# Mutating a minibinder against formate dehydrogenase

The target was a formate dehydrogenase sequence from a Gammaproteobacteria bacterium, possibly a single domain of the protein. Its site was a mostly helical surface, with a basic patch beside a stretch of methionines and aromatic residues.

Target sequence: MTRPVKMINQIALNMSANGSHDEVALQVAQHLEKFWTGTMKTRVIKQCSIENTEFSLISRKALHYLEAMQKAKPS

Starting binder, 85 residues: MSREELLKKFEKVAEKTVKKVAKHLDISEKEARKLVRKFIKLAEKYPVPEEFLEDLIEAAELGLEDPAYLITYGFILILRIKRSQ

Folding the sequences together gives this model.
């Protein structure tokens, strides 16, 4: 497990009482969008699409939200 | 390594990240130092597990190149403290 994967899982774990799994996943994605570089975000999105077994279920949802955020950006 | 030694190591490494944290967040070095010092003081005040303190140290070490590591683990620390109250 790489450090970025562990970090995402730990954010998700420590936010888990904030609401539903969808609400927590969105909050995790918002943290990554605000504080992580484009390079870091691209790498973890790709890693999850290739092999997601080390990502928690909430973390997988968060990366789906994060990916959607990238695709919605103007080009 | 004792908790005291781990906390001193975290402080030593985390303080080296201040300039990069400032650049990353687009804030002054004074404000970045305040943020980093907040993470240090919170880790000292609240008895987080030693494994998490080792994670904070590693995040600070990685934060010398990419401040997102330390910023994210500082955020996780704040979340853990809020949940314990």
């Amino acid at each position: 497990m790489t450090r970025p994967v562990k970090m995402i899982n730990q954010i998700a774990l420590n936010m888990s009482a904030n609401g539903s799994h969808d609400e927590v996943a969105l909050q995790v994605a918002q943290h990554l969008e605000k504080f992580w570089t484009g390079t870091m975000k691209t790498r973890v999105i790709k890693q999850c699409s290739i092999e997601n077994t080390e990502f928690s279920l909430i973390s997988r949802k968060a990366l789906h939200y994060l990916e959607a955020m990238q695709k919605a950006k103007p080009s | 390594m004792s908790r005291e030694e781990l906390l001193k190591k975290f402080e030593k490494v985390a303080e080296k990240t201040v300039k990069k944290v400032a650049k990353h967040l687009d804030i002054s070095e004074k404000e970045a130092r305040k943020l980093v010092r907040k993470f240090i003081k919170l880790a000292e005040k609240y008895p987080v597990p030693e494994e998490f303190l080792e994670d904070l140290i590693e995040a600070a070490e990685l934060g010398l190149e990419d401040p997102a590591y330390l910023i994210t683990y500082g955020f996780i620390l704040i979340l853990r403290i809020k949940r314990s109250q």

All structures and outcomes here came from interface predictions, not from binding measurements.

In the starting model, binder helix 4 lay across the site, reaching from target W36 and M40, past M7 and I11, to N14 and M15. Helix 3 presented acidic side chains to target R3 and K6, and helix 1 met target F35. Each mutant was made from the current lead and compared with it, and all mutations were in the binder.

## Helix 4 and the basic patch

The first mutant combined T to D at position 72 with Y to E at position 73, and the modelled interface deteriorated sharply. Binder T72 had rested against target M7 and I11 while hydrogen bonding to H31 and W36, and binder Y73 had hydrogen bonded to target R3 and Q10. The mutant could not be placed reliably. Burying carboxylates beside nonpolar side chains was a likely cost.

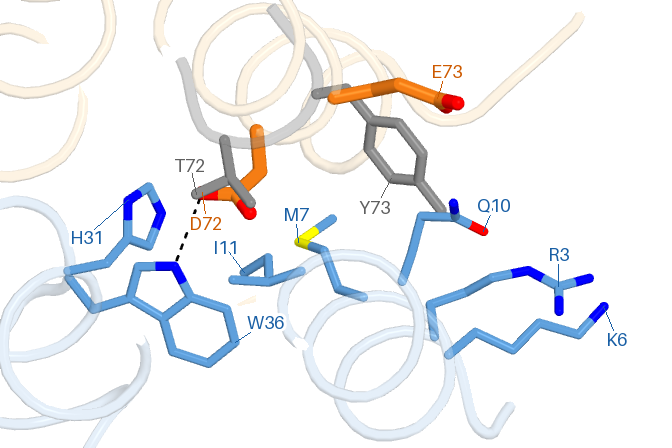
T to D at position 72 and Y to E at position 73, with old side chains gray, new ones orange, and target residues including M7, Q10, H31 and W36 blue. Each close-up shows one of several predicted models, with close polar atoms joined by dashes; the description keeps to bonds found in a majority of the models.

Changing D to E at position 55, E to K at position 58 and Y to S at position 69 was predicted to diminish binding greatly. Binder D55 and E58 had formed salt bridges with target R3, and binder Y69 had covered target R3, M7 and M40. No dependable pose emerged. Charge reversal beside R3 and loss of the aromatic ring were both plausible causes.

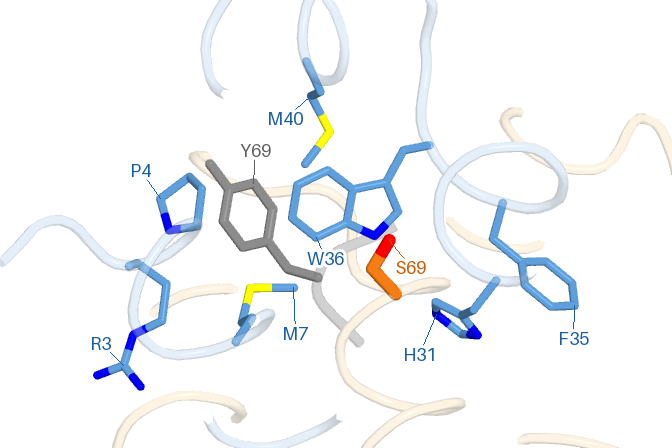
Y to S at position 69, overlaid on the earlier pose, with target R3, M7 and M40.

With R to Q at position 80, the modelled interface improved. Both side chains only grazed target N14, but elsewhere binder E51 gained a salt bridge to target K6, and binder Y73 settled against target R3. The benefit seemed indirect, perhaps from carrying less positive charge toward a basic site. This mutant became the current lead.

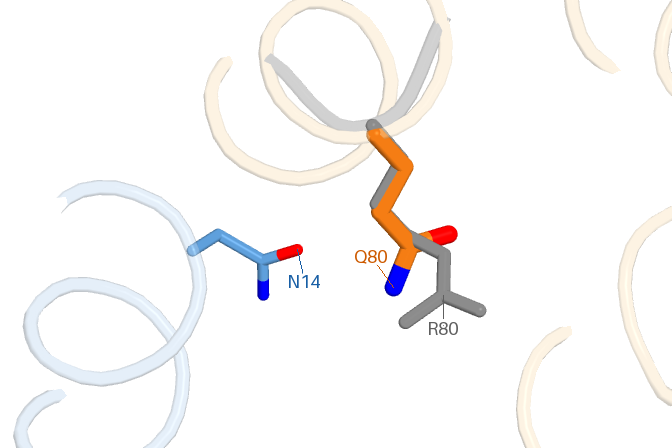
R to Q at position 80, beside target N14.

The mutation of I to L at position 76 was predicted to diminish binding. Leucine kept the contacts with target Q10 and I11 and also reached N14. However, the bridge from binder E51 to target K6 disappeared, as did the contacts of binder L62 with target R3 and binder Y69 with target P4. The different branching may have shifted how the helices sat, and I76 was kept.

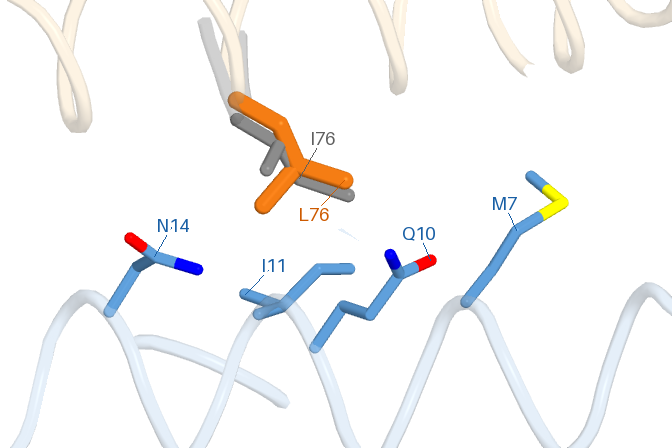
I to L at position 76, with target M7, Q10, I11 and N14.

## The loop before helix 4 and the central face

After D to W at position 66, the modelled interface deteriorated severely. The aspartate, in a binder loop, had brushed target T37 and M40, whereas the tryptophan found no lasting partner. Some contacts appeared, including binder E65 with target M40, while others vanished, including the packing of binder T72 against target H31. These exchanges did not clearly explain so large a loss.

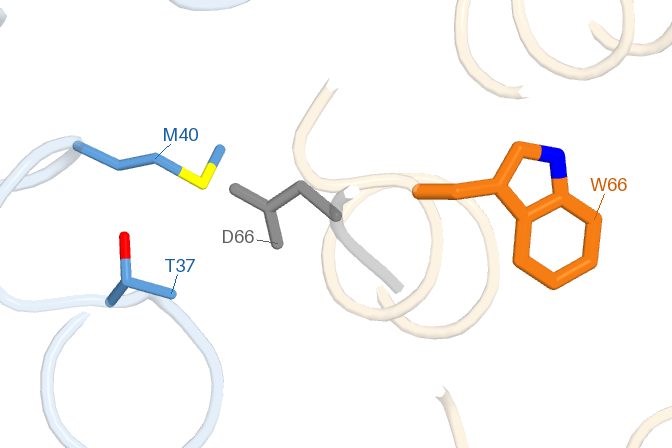
D to W at position 66, near target T37 and M40.

The next mutant carried E to R at position 58, I to R at position 76 and R to Y at position 83. It was predicted to diminish binding greatly, and its placement was uncertain. In the current lead, these positions had met target R3, the Q10 and I11 pair, and N14, respectively. Arginine could have repelled R3 from position 58 and forced a charge against I11 from position 76.

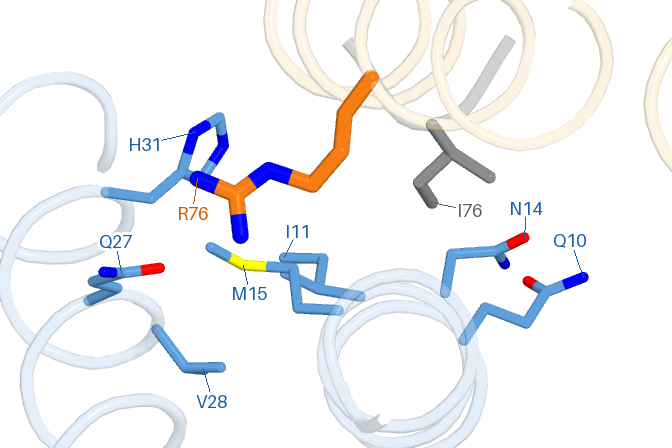
I to R at position 76, overlaid on the earlier pose, with target Q10, I11, N14 and M15.

Together, T to F at position 72, F to H at position 75 and R to D at position 83 made the modelled interface deteriorate badly. No convincing complex was found. Phenylalanine probably crowded the space of binder T72 and could not supply its hydrogen bonds. Histidine offered target M15 a more polar ring than before, and aspartate may have been too short to reach target N14.

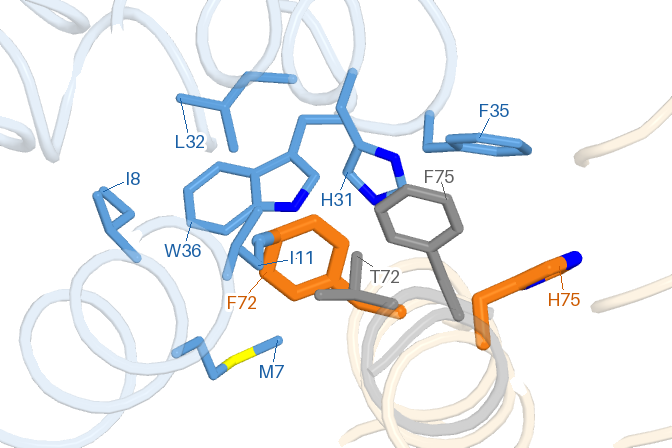
T to F at position 72 and F to H at position 75, with target M7, I11, H31 and W36.

## The flanks at target R3 and F35

On its own, D to W at position 55 was predicted to diminish binding drastically. Binder D55 had bridged to both target R3 and K6, and the mutant had no trustworthy pose. As a single mutation, it showed that this position was sensitive, although it could not separate the loss of charge from the added bulk.

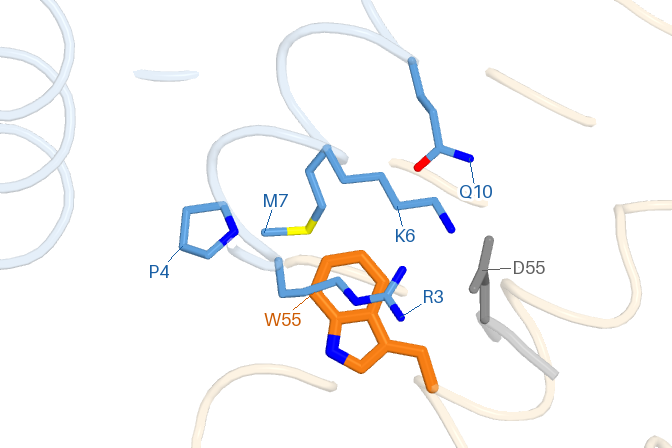
D to W at position 55, overlaid on the earlier pose, with target R3, K6 and Q10.

With H to L at position 24, L to A at position 62 and I to W at position 71, the modelled interface deteriorated steeply. Binder H24 had hydrogen bonded to the backbone of target F35, a bond that a leucine side chain cannot make. Alanine may also have withdrawn from target R3, and tryptophan may have crowded F35 where isoleucine had fitted. The pose was too uncertain to check these ideas.

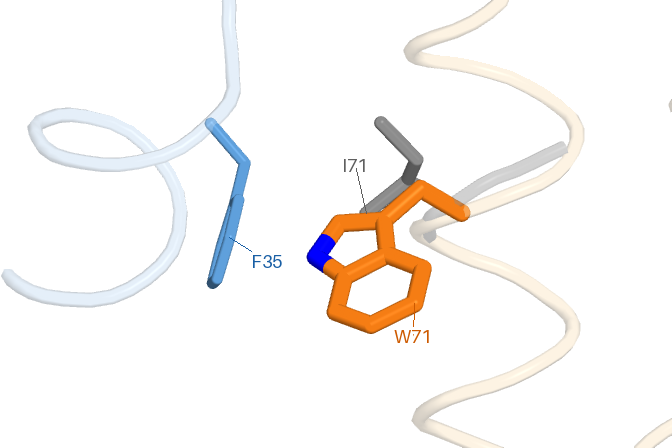
I to W at position 71, beside target F35.

A mutant with H to R at position 24, Y to L at position 73 and Q to E at position 80 was predicted to diminish binding greatly. It had no well-defined position on the target. Leucine lacked the hydroxyl that suited binder Y73 to target R3 and Q10, and arginine may not have reproduced the bond to the target F35 backbone. Binder Q80 had made little direct contact.

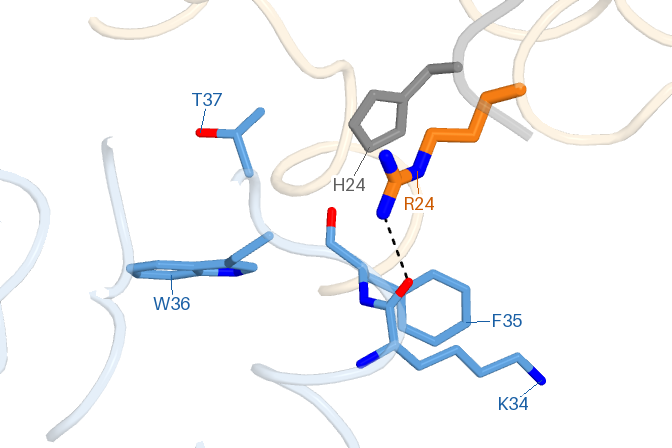
H to R at position 24, with target K34, F35, W36 and T37.

Pairing E to D at position 58 with D to T at position 66 made the modelled interface deteriorate sharply, leaving no reliable pose. Position 58 kept its charge, but the shorter acid may have fallen short of target R3. Alternatively, binder D66 may have supported its loop despite scarcely meeting the target, which would also fit the earlier tryptophan mutant.

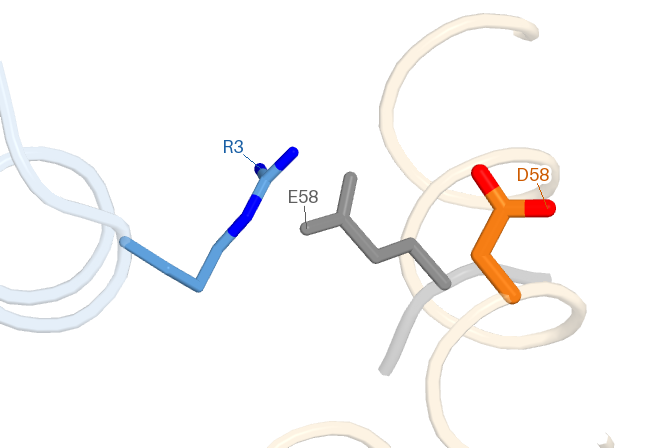
E to D at position 58, overlaid on the earlier pose, with target R3.

## The middle and ends of helix 4

The combination of H to I at position 24, T to L at position 72 and F to H at position 75 was predicted to diminish binding severely. The mutant could not be docked with confidence. Its new aliphatic side chains could not replace the hydrogen bonds to target F35, H31 and W36, and position 75 again became more polar. Any of these changes could have contributed.

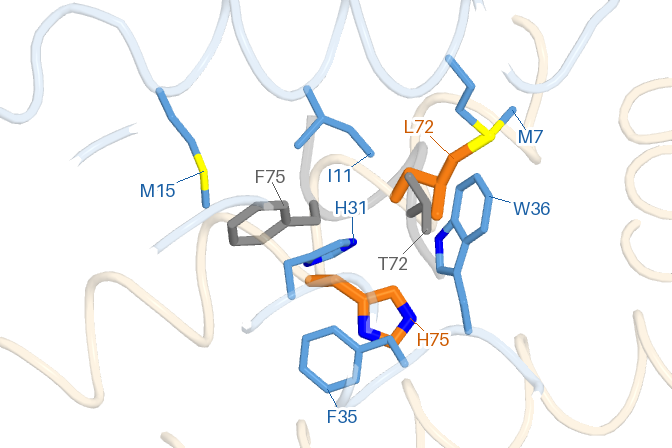
T to L at position 72 and F to H at position 75, with target I11, M15, H31 and W36.

Changing G to A at position 74 and R to K at position 83 was predicted to boost binding. Position 74 had no persistent target contact before or after, and lysine stayed against target N14 without arginine's hydrogen bond. Elsewhere, binder D55 gained a hydrogen bond to target Q10, and binder F75 reached target I11. Alanine favors helices more than glycine and may have steadied helix 4, but neither mutation was tested alone. Both entered the current lead.

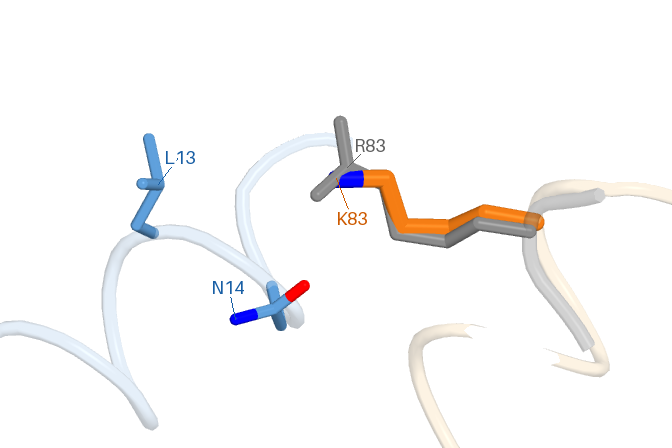
R to K at position 83, with target L13 and N14.

With E to K at position 44, A to P at position 68 and S to M at position 84, the modelled interface improved. Binder A68 had touched only target W36 in the current lead, whereas proline nestled against F35, W36 and M40. Proline is often tolerated at the start of a helix, and its ring plausibly suited this nonpolar corner. Positions 44 and 84 stayed off the target, though indirect effects remained possible. All three mutations were carried forward.

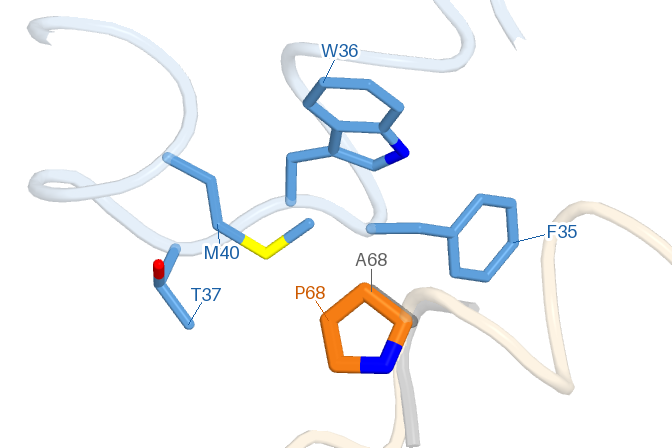
A to P at position 68, with target F35, W36, T37 and M40.

## Contacts around target R3 and N14

A mutant bearing D to F at position 55, Y to L at position 69 and L to I at position 79 was predicted to diminish binding greatly. No credible pose remained. Phenylalanine could not form the salt bridges of binder D55, and leucine offered less surface than tyrosine to target R3, P4, M7 and M40. Isoleucine may also have altered the fit against target N14 and M15.

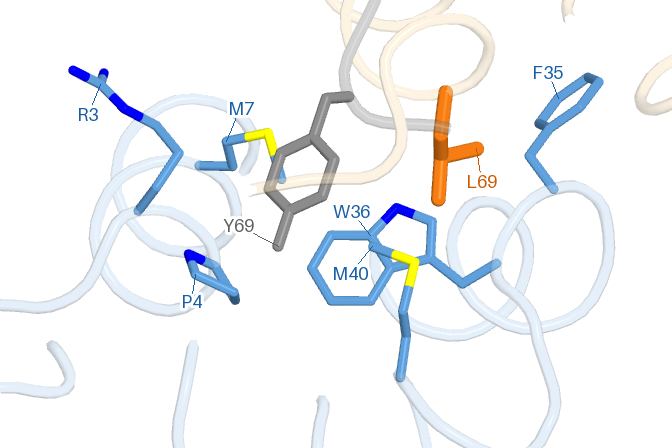
Y to L at position 69, overlaid on the earlier pose, with target R3, P4, M7 and M40.

After H to F at position 24, D to N at position 55 and K to R at position 83, the modelled interface deteriorated badly and the binder's placement became uncertain. Asparagine kept roughly the shape of aspartate but lacked its charge for target R3 and K6, while phenylalanine could not hydrogen bond to target F35. These seemed likelier causes than binder R83, which earlier leads had tolerated.

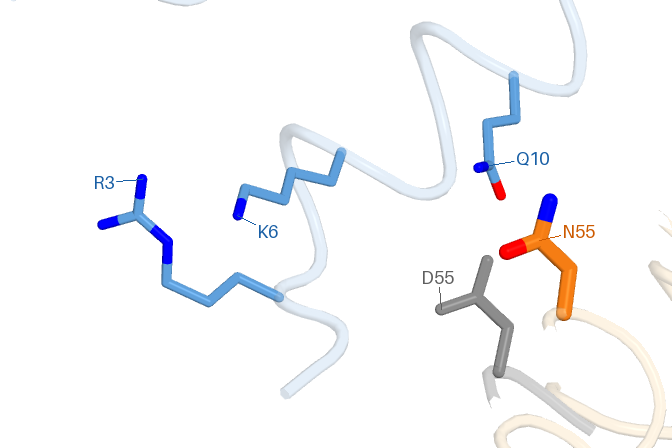
D to N at position 55, with target R3, K6 and Q10.

Combining Y to E at position 69 with L to I at position 79 was predicted to diminish binding sharply, and gave no settled pose. Glutamate might have attracted target R3, but was probably a poor substitute for a ring lying over target P4, M7 and M40. The part played by position 79, beside target N14 and M15, was not isolated.

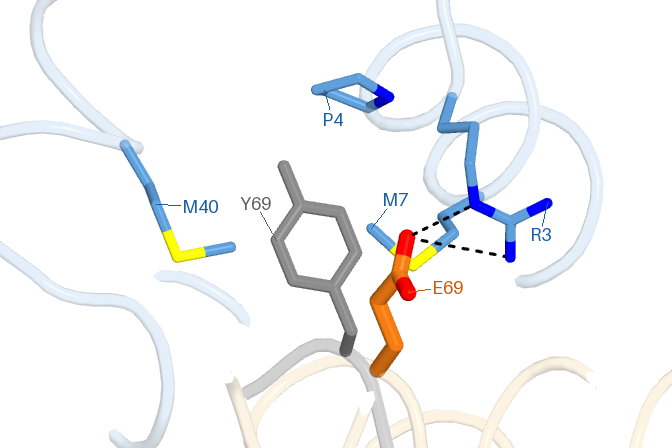
Y to E at position 69, with target R3, P4, M7 and M40.

## The whole interface

The best design carried K44, P68, A74, Q80, K83 and M84. Its modelled interface was confidently placed and greatly improved over the start.

Final binder: MSREELLKKFEKVAEKTVKKVAKHLDISEKEARKLVRKFIKLAKKYPVPEEFLEDLIEAAELGLEDPPYLITYAFILILQIKKMQ

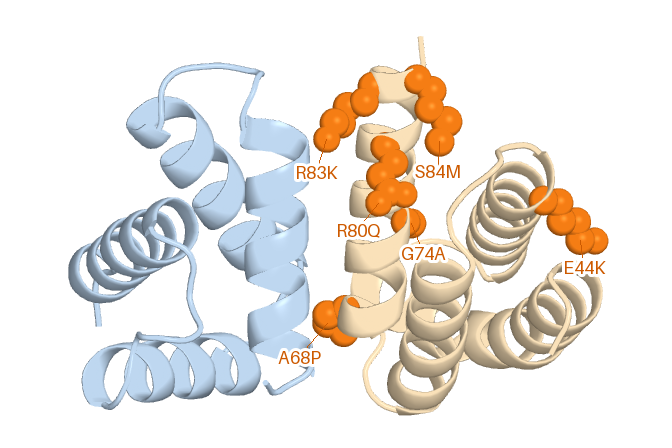
The final complex, with the target pale blue, the binder pale orange, and side chains that differ from the start as orange spheres.

The predictions favored a binder with acids at positions 51, 55 and 58 facing target R3 and K6. At the center, they favored tyrosines at 69 and 73 and a small, hydrogen-bonding threonine at 72, followed by nonpolar F75, I76 and L79 over target I11 and M15. Around target F35, the preferred design used H24 to bond to the backbone and L25, P68 and I71 for nonpolar contact.

The predicted gains came from mutations at the rim or away from the target, with this core left intact. Changes to avoid were tryptophan at 55 or 66 and leucine at 76. On the less direct evidence of combined mutants, the predictions also disfavored removing or reversing the helix 3 charges, placing charges on the central face of helix 4, enlarging T72 and replacing H24.